Interviewer: The target is a tetratricopeptide repeat protein from Pseudomonas: MNQLTDIKKLDALIKNKNYDEALILCNILLEEKNSAEHRDLLRKRSHIHSLLGDYQQAIGDRLELIDEAQEEADIFFASLYLIRAGKFKDAYRTVNMGIAELPETHTPYTDELVFLRAYTLVKLELYQEAIEACSHIKDGMKMWISNFNTPTSKDELIKAAESKSSAI

The starting nanobody is: QVQLVESGGGLVQPGGSLRLSCVASGFTLSDYILNWFRQAPGKEREFVAGVFWSPDTTYYADSVKGRFTVSRDDAKNTVYLQMNSLKPEDTGVYYCKRQGLLSNNALWGQGTQVTVSS

The predicted pose of the binder on its target:
């Protein structure tokens, strides 16, 4: 199969929401070649799994990418998929490793990881830590985490943590 | 001194089962995410299954989902792979791997041979 034609076909399948067919084609391409497209194909497979709601499968592909070359984007998506799978302890640990280990000045996902840290702390019911983590989030920041129609805002995280902290 | 040692491989007929074990020495398993990989003759290593720090956070390659189960027993410093409904295409050397994640270094075991043959 011609690699450029196959990648365009794969992208078209994803765009047209033919995710099961896209996954089959992506798996075929990953089996046949140790190529420059390997990392791109793993990212595409992770994305396809996430669109199917198979977050644990999507995580597996991101971990393979991280093992080959540690990039903040892949750590961010692994963290996000762990959150979407309801695995908040593992997500918190993954987020913290990403924040602690990656250079602040060279990573496009630093603000998002900081947001996810606060989010996971709220979900773990660590409310005082969540309030502190929120102080590092840029004002007005929103992220689509668990509800694809309604983003989660910094203010919502602060409100949730403060109301629950007072009840204790 | 730091090592992973796999065991439990062997020859099995299609439809059979095997349980692989991987014992960690020289480090505390509970600090790490653990993976299983496999390598068929003439092919690249491929991901099979993994387990995060929490035992209930597991993930699988599509080719083994529903047939294989990864687990960990941190008290025994051991990770397991239960392989059911084995197929000839599952034949290969199975490796236990400590996931490299930022400052945590990846570590490979020596592998254990699994042969599924009629």
């Amino acid at each position: 199969m011609n690699q450029l034609t196959d990648i365009k076909k794969l992208d078209a399948l994803i765009k047209n929401k033919n995710y099961d067919e896209a996954l089959i084609l992506c798996n075929i391409l990953l089996e046949e070649k140790n190529s420059a497209e390997h990392r791109d194909l793993l990212r595409k497979r992770s994305h396809i799994h996430s669109l199917l709601g198979d977050y644990q499968q999507a995580i597996g592909d991101r971990l393979e990418l991280i093992d080959e070359a540690q990039e903040e984007a892949d750590i961010f998506f692994a963290s996000l998929y762990l959150i979407r799978a309801g695995k908040f302890k593992d997500a918190y640990r993954t987020v913290n490793m990403g924040i602690a280990e990656l250079p602040e000045t060279h990573t496009p996902y630093t603000d998002e990881l900081v947001f996810l840290r606060a989010y996971t702390l709220v979900k773990l019911e660590l409310y005082q830590e969540a309030i502190e983590a929120c102080s590092h989030i840029k004002d007005g920041m929103k992220m689509w985490i668990s509800n694809f129609n309604t983003p989660t805002s910094k203010d919502e995280l602060i409100k949730a943590a403060e109301s629950k902290s007072s009840a204790i | 001194q730091v090592q992973l040692v796999e065991s439990g491989g062997g020859l099995v007929q299609p439809g059979g089962s095997l349980r692989l074990s991987c014992v960690a020495s020289g480090f505390t398993l509970s600090d790490y995410i653990l993976n299983w990989f496999r390598q068929a003759p003439g092919k690249e290593r491929e991901f099979v299954a993994g387990v995060f720090w929490s035992p209930d956070t597991t993930y699988y390659a599509d080719s083994v989902k529903g047939r294989f189960t990864v687990s960990r027993d941190d008290a025994k410093n051991t990770v397991y792979l239960q392989m059911n409904s084995l197929k000839p295409e599952d034949t290969g050397v199975y490796y236990c791997k400590r996931q490299g994640l930022l400052s945590n270094n990846a570590l490979w075991g020596q592998g254990t041979q699994v042969t599924v043959s009629s």

Designer: Every structure and outcome here is a computed prediction, and none comes from an experiment.

Interviewer: Numbering each chain sequentially, what does F52->L in the binder's CDR2 do?

Designer: It is predicted to bind about as well as the starting design, which remains the current lead. Leucine keeps the ring's contacts with target L63, L82 and D90 but misses I59. The pose shifts, trading contacts: binder N35 gains a hydrogen bond to target D67, for example, while binder D56 loses its backbone bond to target K87.

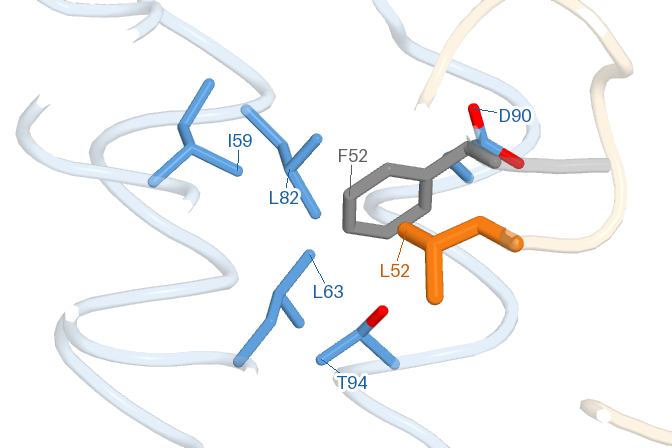
F52->L, with the old side chain gray, the new one orange, and target I59, L63, L82, D90 and T94 blue. Dashes in these pictures mark polar contacts in a single prediction; the discussion ignores those that don't recur across predictions.

Interviewer: What about G100->L in CDR3?

Designer: That variant is predicted to bind worse, so glycine stays. Leucine reaches target M97, but the glycine's backbone hydrogen bond to target D67 disappears, as do the bonds from binder Q99 and S103 to target L63 and E101. The added nonpolar contact apparently cannot repay the disturbance to the loop.

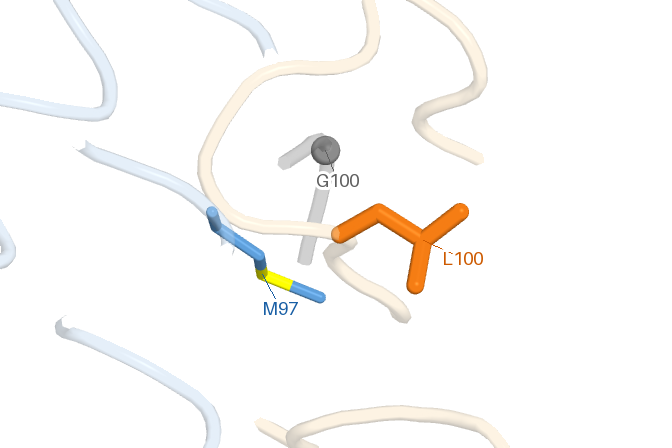
G100->L beside target M97, with the old binder laid onto the new pose.

Interviewer: How does F52->G fare?

Designer: It is predicted to bind far more weakly and is dropped. The phenylalanine rests against target I59, L63, L82 and D90, whereas the variant has no reliable placement. Removing the side chain probably leaves this largely hydrophobic patch uncovered, and may loosen CDR2.

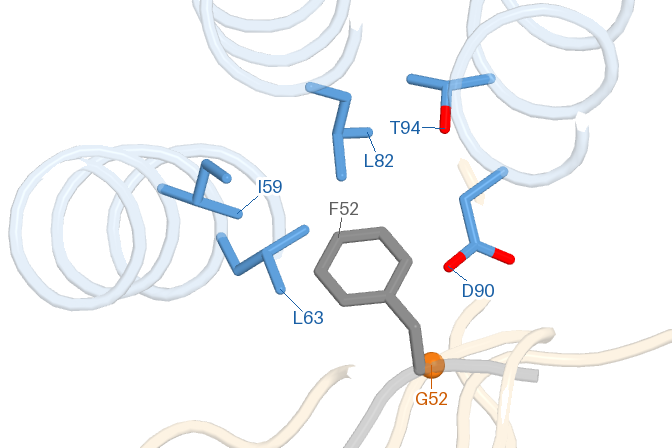
F52->G with target I59, L63, L82, D90 and T94.

Interviewer: And I33->E, in CDR1?

Designer: Predicted binding is far worse, so the current lead stands. Isoleucine only grazes target L63, and with glutamate the binding arrangement becomes uncertain. So slight a contact hardly explains the loss, though burying a charge near a leucine could be costly.

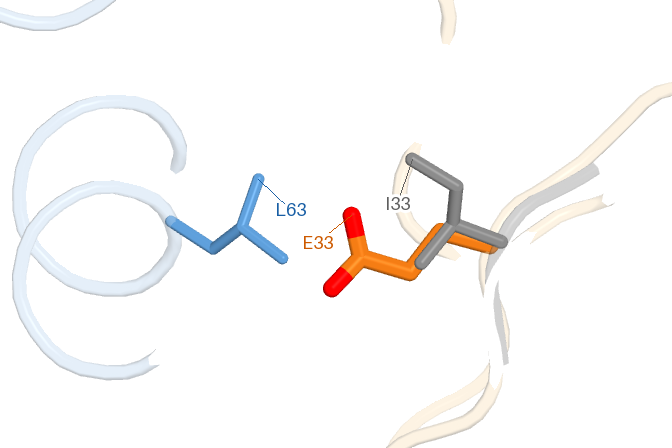
I33->E near target L63, with the variant laid onto the earlier design's pose.

Interviewer: What happens with Y59->Q in CDR2?

Designer: The variant is predicted to bind much more weakly, and tyrosine is kept. Its ring lies against target Q56, G60 and L63, while the glutamine variant cannot be placed with confidence. A broad ring may suit the shallow spot that a glycine leaves on a helix better than a flexible polar chain does.

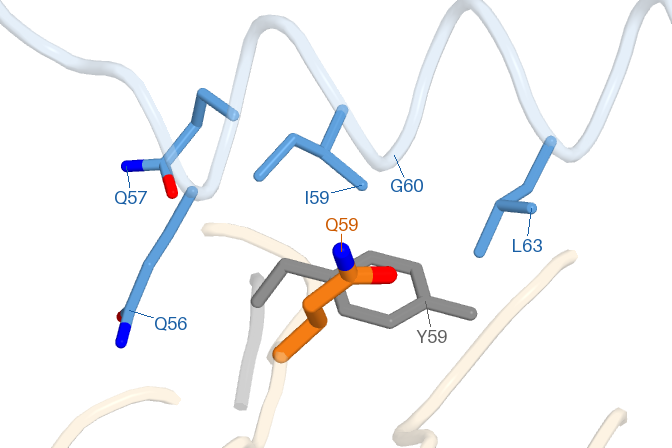
Y59->Q with target Q56, Q57, I59, G60 and L63.

Interviewer: In the same loop, what does S54->W do?

Designer: It is predicted to bind far worse and is set aside. Serine hydrogen-bonds to target D90 through both backbone and side chain. Tryptophan keeps the backbone bond and leans on target K89 and D90, but the hydroxyl's bond is gone. Binder Y59, L102 and S103 also lose contacts, so both the missing hydroxyl and the added bulk may matter.

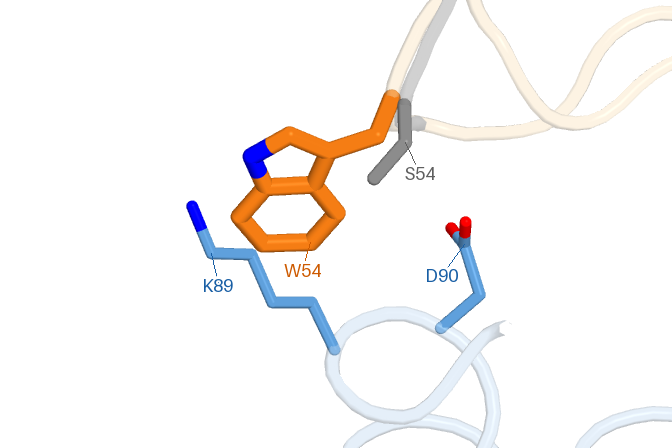
S54->W beside target K89 and D90.

Interviewer: How about Q99->M in CDR3?

Designer: Predicted binding is essentially unchanged, and the mutation is not carried forward. Glutamine touches target L63 and hydrogen-bonds to its backbone, while methionine lies along target L63, I66 and D67 without that bond. Binder G100 switches its backbone bond from target D67 to Q70, and binder L102 and S103 lose contacts. The gains and losses seem to cancel.

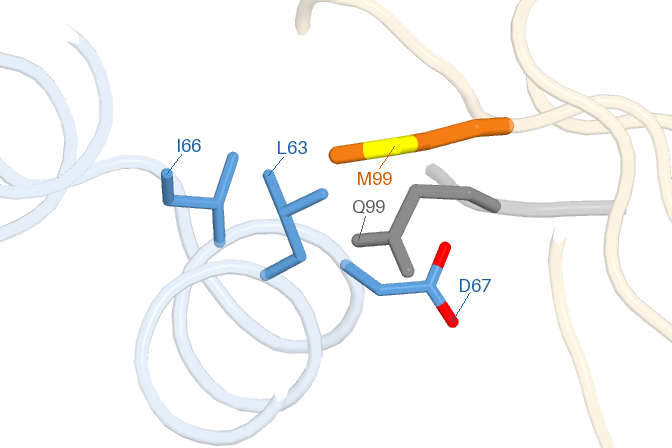
Q99->M with target L63, I66 and D67.

Interviewer: What comes of T57->I in CDR2?

Designer: This variant is predicted to bind more tightly and becomes the current lead. Isoleucine gives up threonine's hydrogen bond to target D90 but still sits against K87 and D90, where it may suit the lysine's hydrocarbon stem.

The pose also shifts. Binder F37, F47 and W53 gain contacts with target D67, E64 and T94 respectively. In exchange, binder F52 leaves target I59, binder W53 leaves target D90, and binder D56 loses its backbone bond to target K87. The benefit may come from this reseating as much as from the local chemistry.

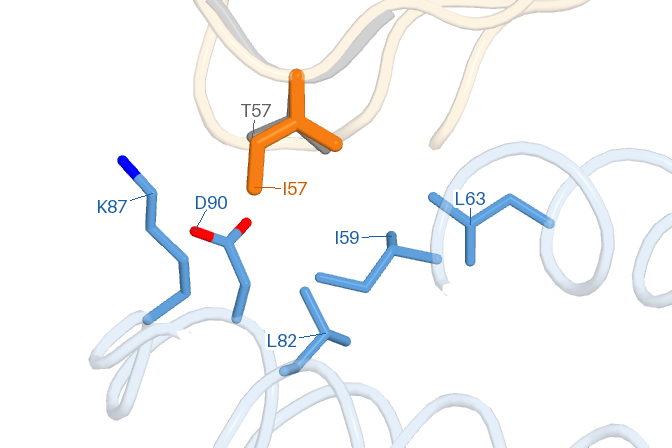
T57->I with target I59, L63, L82, K87 and D90, the old binder laid onto the new pose.

Interviewer: With I57 in the binder, what does F52->L do?

Designer: It is predicted to bind about as tightly as the current lead, which keeps phenylalanine. Both side chains meet target L63, L82 and D90, suggesting that a sizeable hydrophobic group suffices without being aromatic.

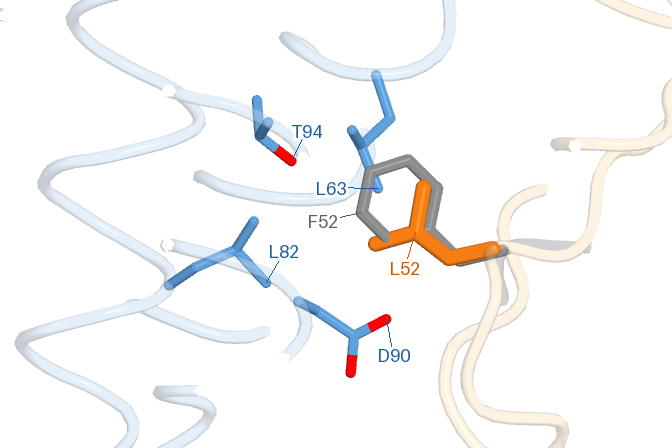
F52->L with target L63, L82, D90 and T94.

Interviewer: And F52->K?

Designer: Much weaker binding is predicted, so lysine is not adopted. No dependable arrangement emerges to replace the ring's contacts with target L63, L82 and D90. Lysine could in principle pair with that aspartate, but holding a charge between the leucines probably costs more.

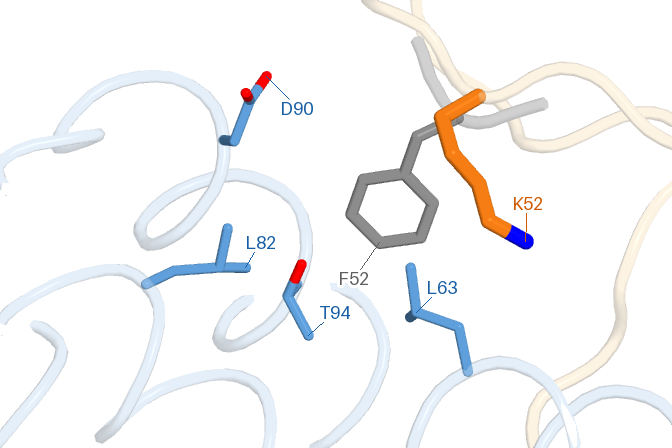
F52->K with target L63, L82, D90 and T94.

Interviewer: What about L34->M in CDR1?

Designer: The variant is predicted to bind neither better nor worse, and leucine stays. Neither side chain makes lasting contact with the target, which fits a conservative swap having little effect.

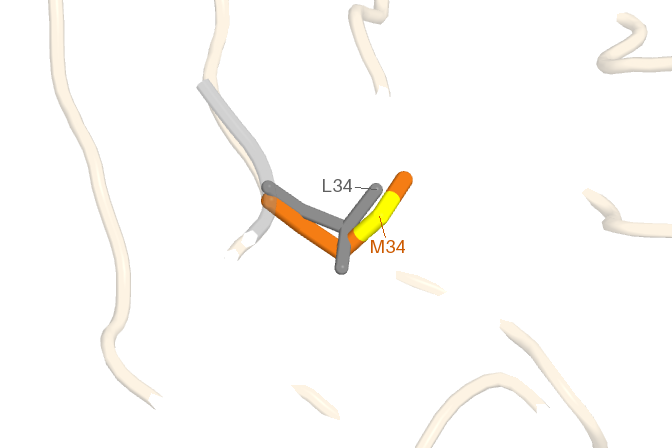
L34->M, with no target residue close enough to be drawn.

Interviewer: How does F52->N turn out?

Designer: It is predicted to bind far worse, leaving the current lead as it is. Phenylalanine covers target L63, L82 and D90, but the asparagine variant has no trustworthy docking position. Taken with glycine, lysine and leucine, this suggests the site needs nonpolar bulk.

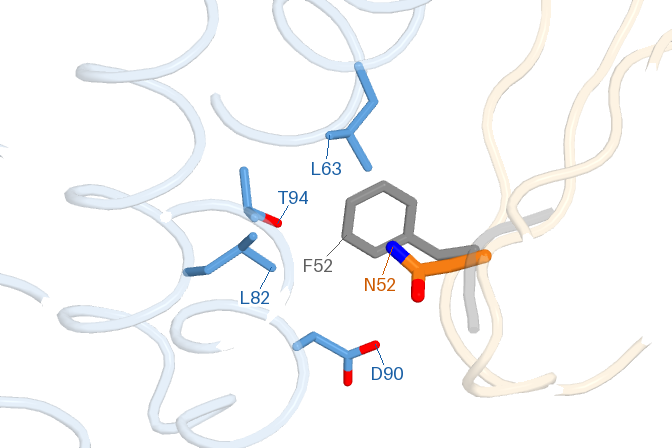
F52->N with target L63, L82, D90 and T94, the variant laid onto the earlier design's pose.

Interviewer: What does L102->G in CDR3 do?

Designer: The variant is predicted to bind better, and it takes over as the current lead, with T57->I retained. Although binder L102 is well engaged in the starting design, after T57->I it only brushes target A100. Glycine makes similarly faint contact with target Q70, A100 and E101.

The clearer changes lie elsewhere. Binder F47 gains contact with target D67 and E68, and binder Y59 forms a hydrogen bond to D67, while binder F37 loses touch with it. Perhaps shedding an underused side chain frees the loop and lets the nanobody settle against that acidic stretch of helix.

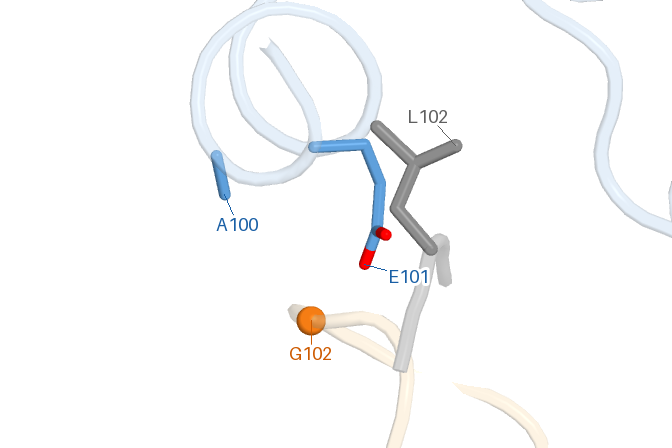
L102->G near target A100 and E101, with the old binder laid onto the new pose.

Interviewer: And Q99->N, in the same loop?

Designer: Predicted binding holds level, so glutamine remains. In the current lead it hydrogen-bonds to the backbone of target I66, and the shorter asparagine bonds to target Q70 instead. As with methionine earlier, the position seems able to exchange partners at little cost.

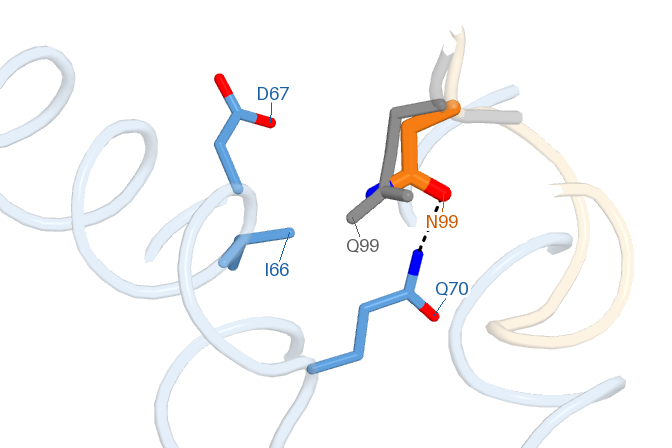
Q99->N with target I66, D67 and Q70.

Interviewer: What happens with S54->F in CDR2?

Designer: That variant is predicted to bind far more weakly, and serine is kept. Serine's backbone and hydroxyl both bond to target D90, whereas the phenylalanine variant is too uncertainly placed to assign contacts. Like tryptophan, it adds bulk and removes the hydroxyl, and these variants cannot separate the two effects.

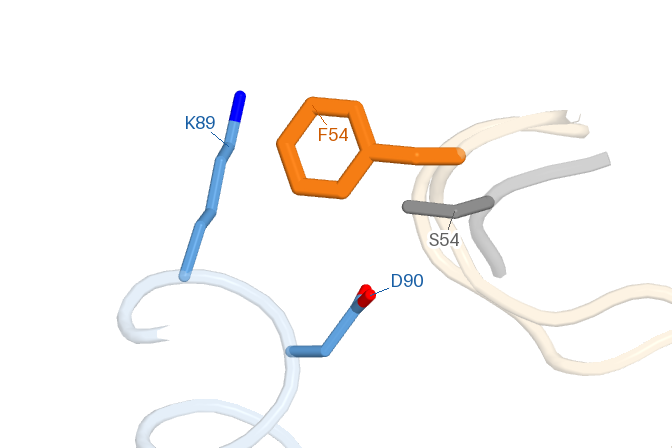
S54->F beside target K89 and D90.

Interviewer: Which design comes out best overall?

Designer: The one carrying T57->I + L102->G, which is predicted to bind far better than the start and has a confidently modelled interface. Its sequence is: QVQLVESGGGLVQPGGSLRLSCVASGFTLSDYILNWFRQAPGKEREFVAGVFWSPDITYYADSVKGRFTVSRDDAKNTVYLQMNSLKPEDTGVYYCKRQGLGSNNALWGQGTQVTVSS

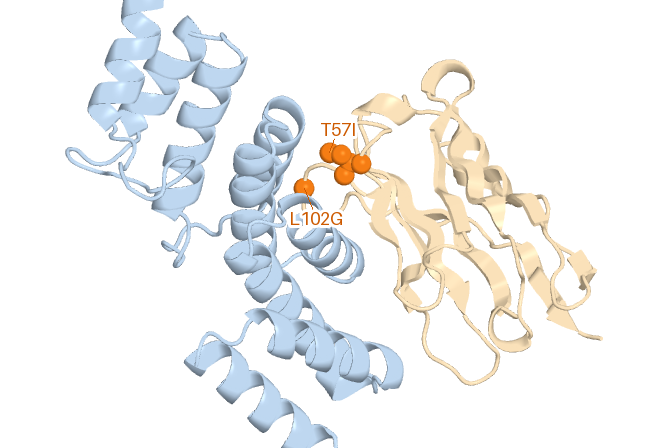
The whole final complex, with the target pale blue, the binder pale orange, and the side chains changed by T57->I + L102->G as orange spheres.

Interviewer: So what does this target want from a binder?

Designer: The predictions favor an interface anchored by CDR2. Binder position 52 calls for a sizeable hydrophobic residue, phenylalanine or leucine, against target L63 and L82. Serine suits position 54, bonding to target D90, and tyrosine suits 59, lying along the target helix from G60 to D67. Isoleucine is preferred to threonine at 57, beside target K87.

Around that core, binder W53 covers target R93, T94 and M97, framework F47 meets target E64, D67 and E68, and binder D56 and D62 form salt bridges with target K87 and R45, though no variant tests these positions. In CDR3, the predictions favor glycine over leucine at 100 and, with I57 present, at 102, while 99 is more forgiving.

They argue against glycine, lysine or asparagine at binder position 52, large aromatics at 54, glutamine at 59 and glutamate at 33. They also favor judging each mutation across the whole interface, since a new local contact can accompany weaker predicted binding, and a lost hydrogen bond can accompany a better overall fit.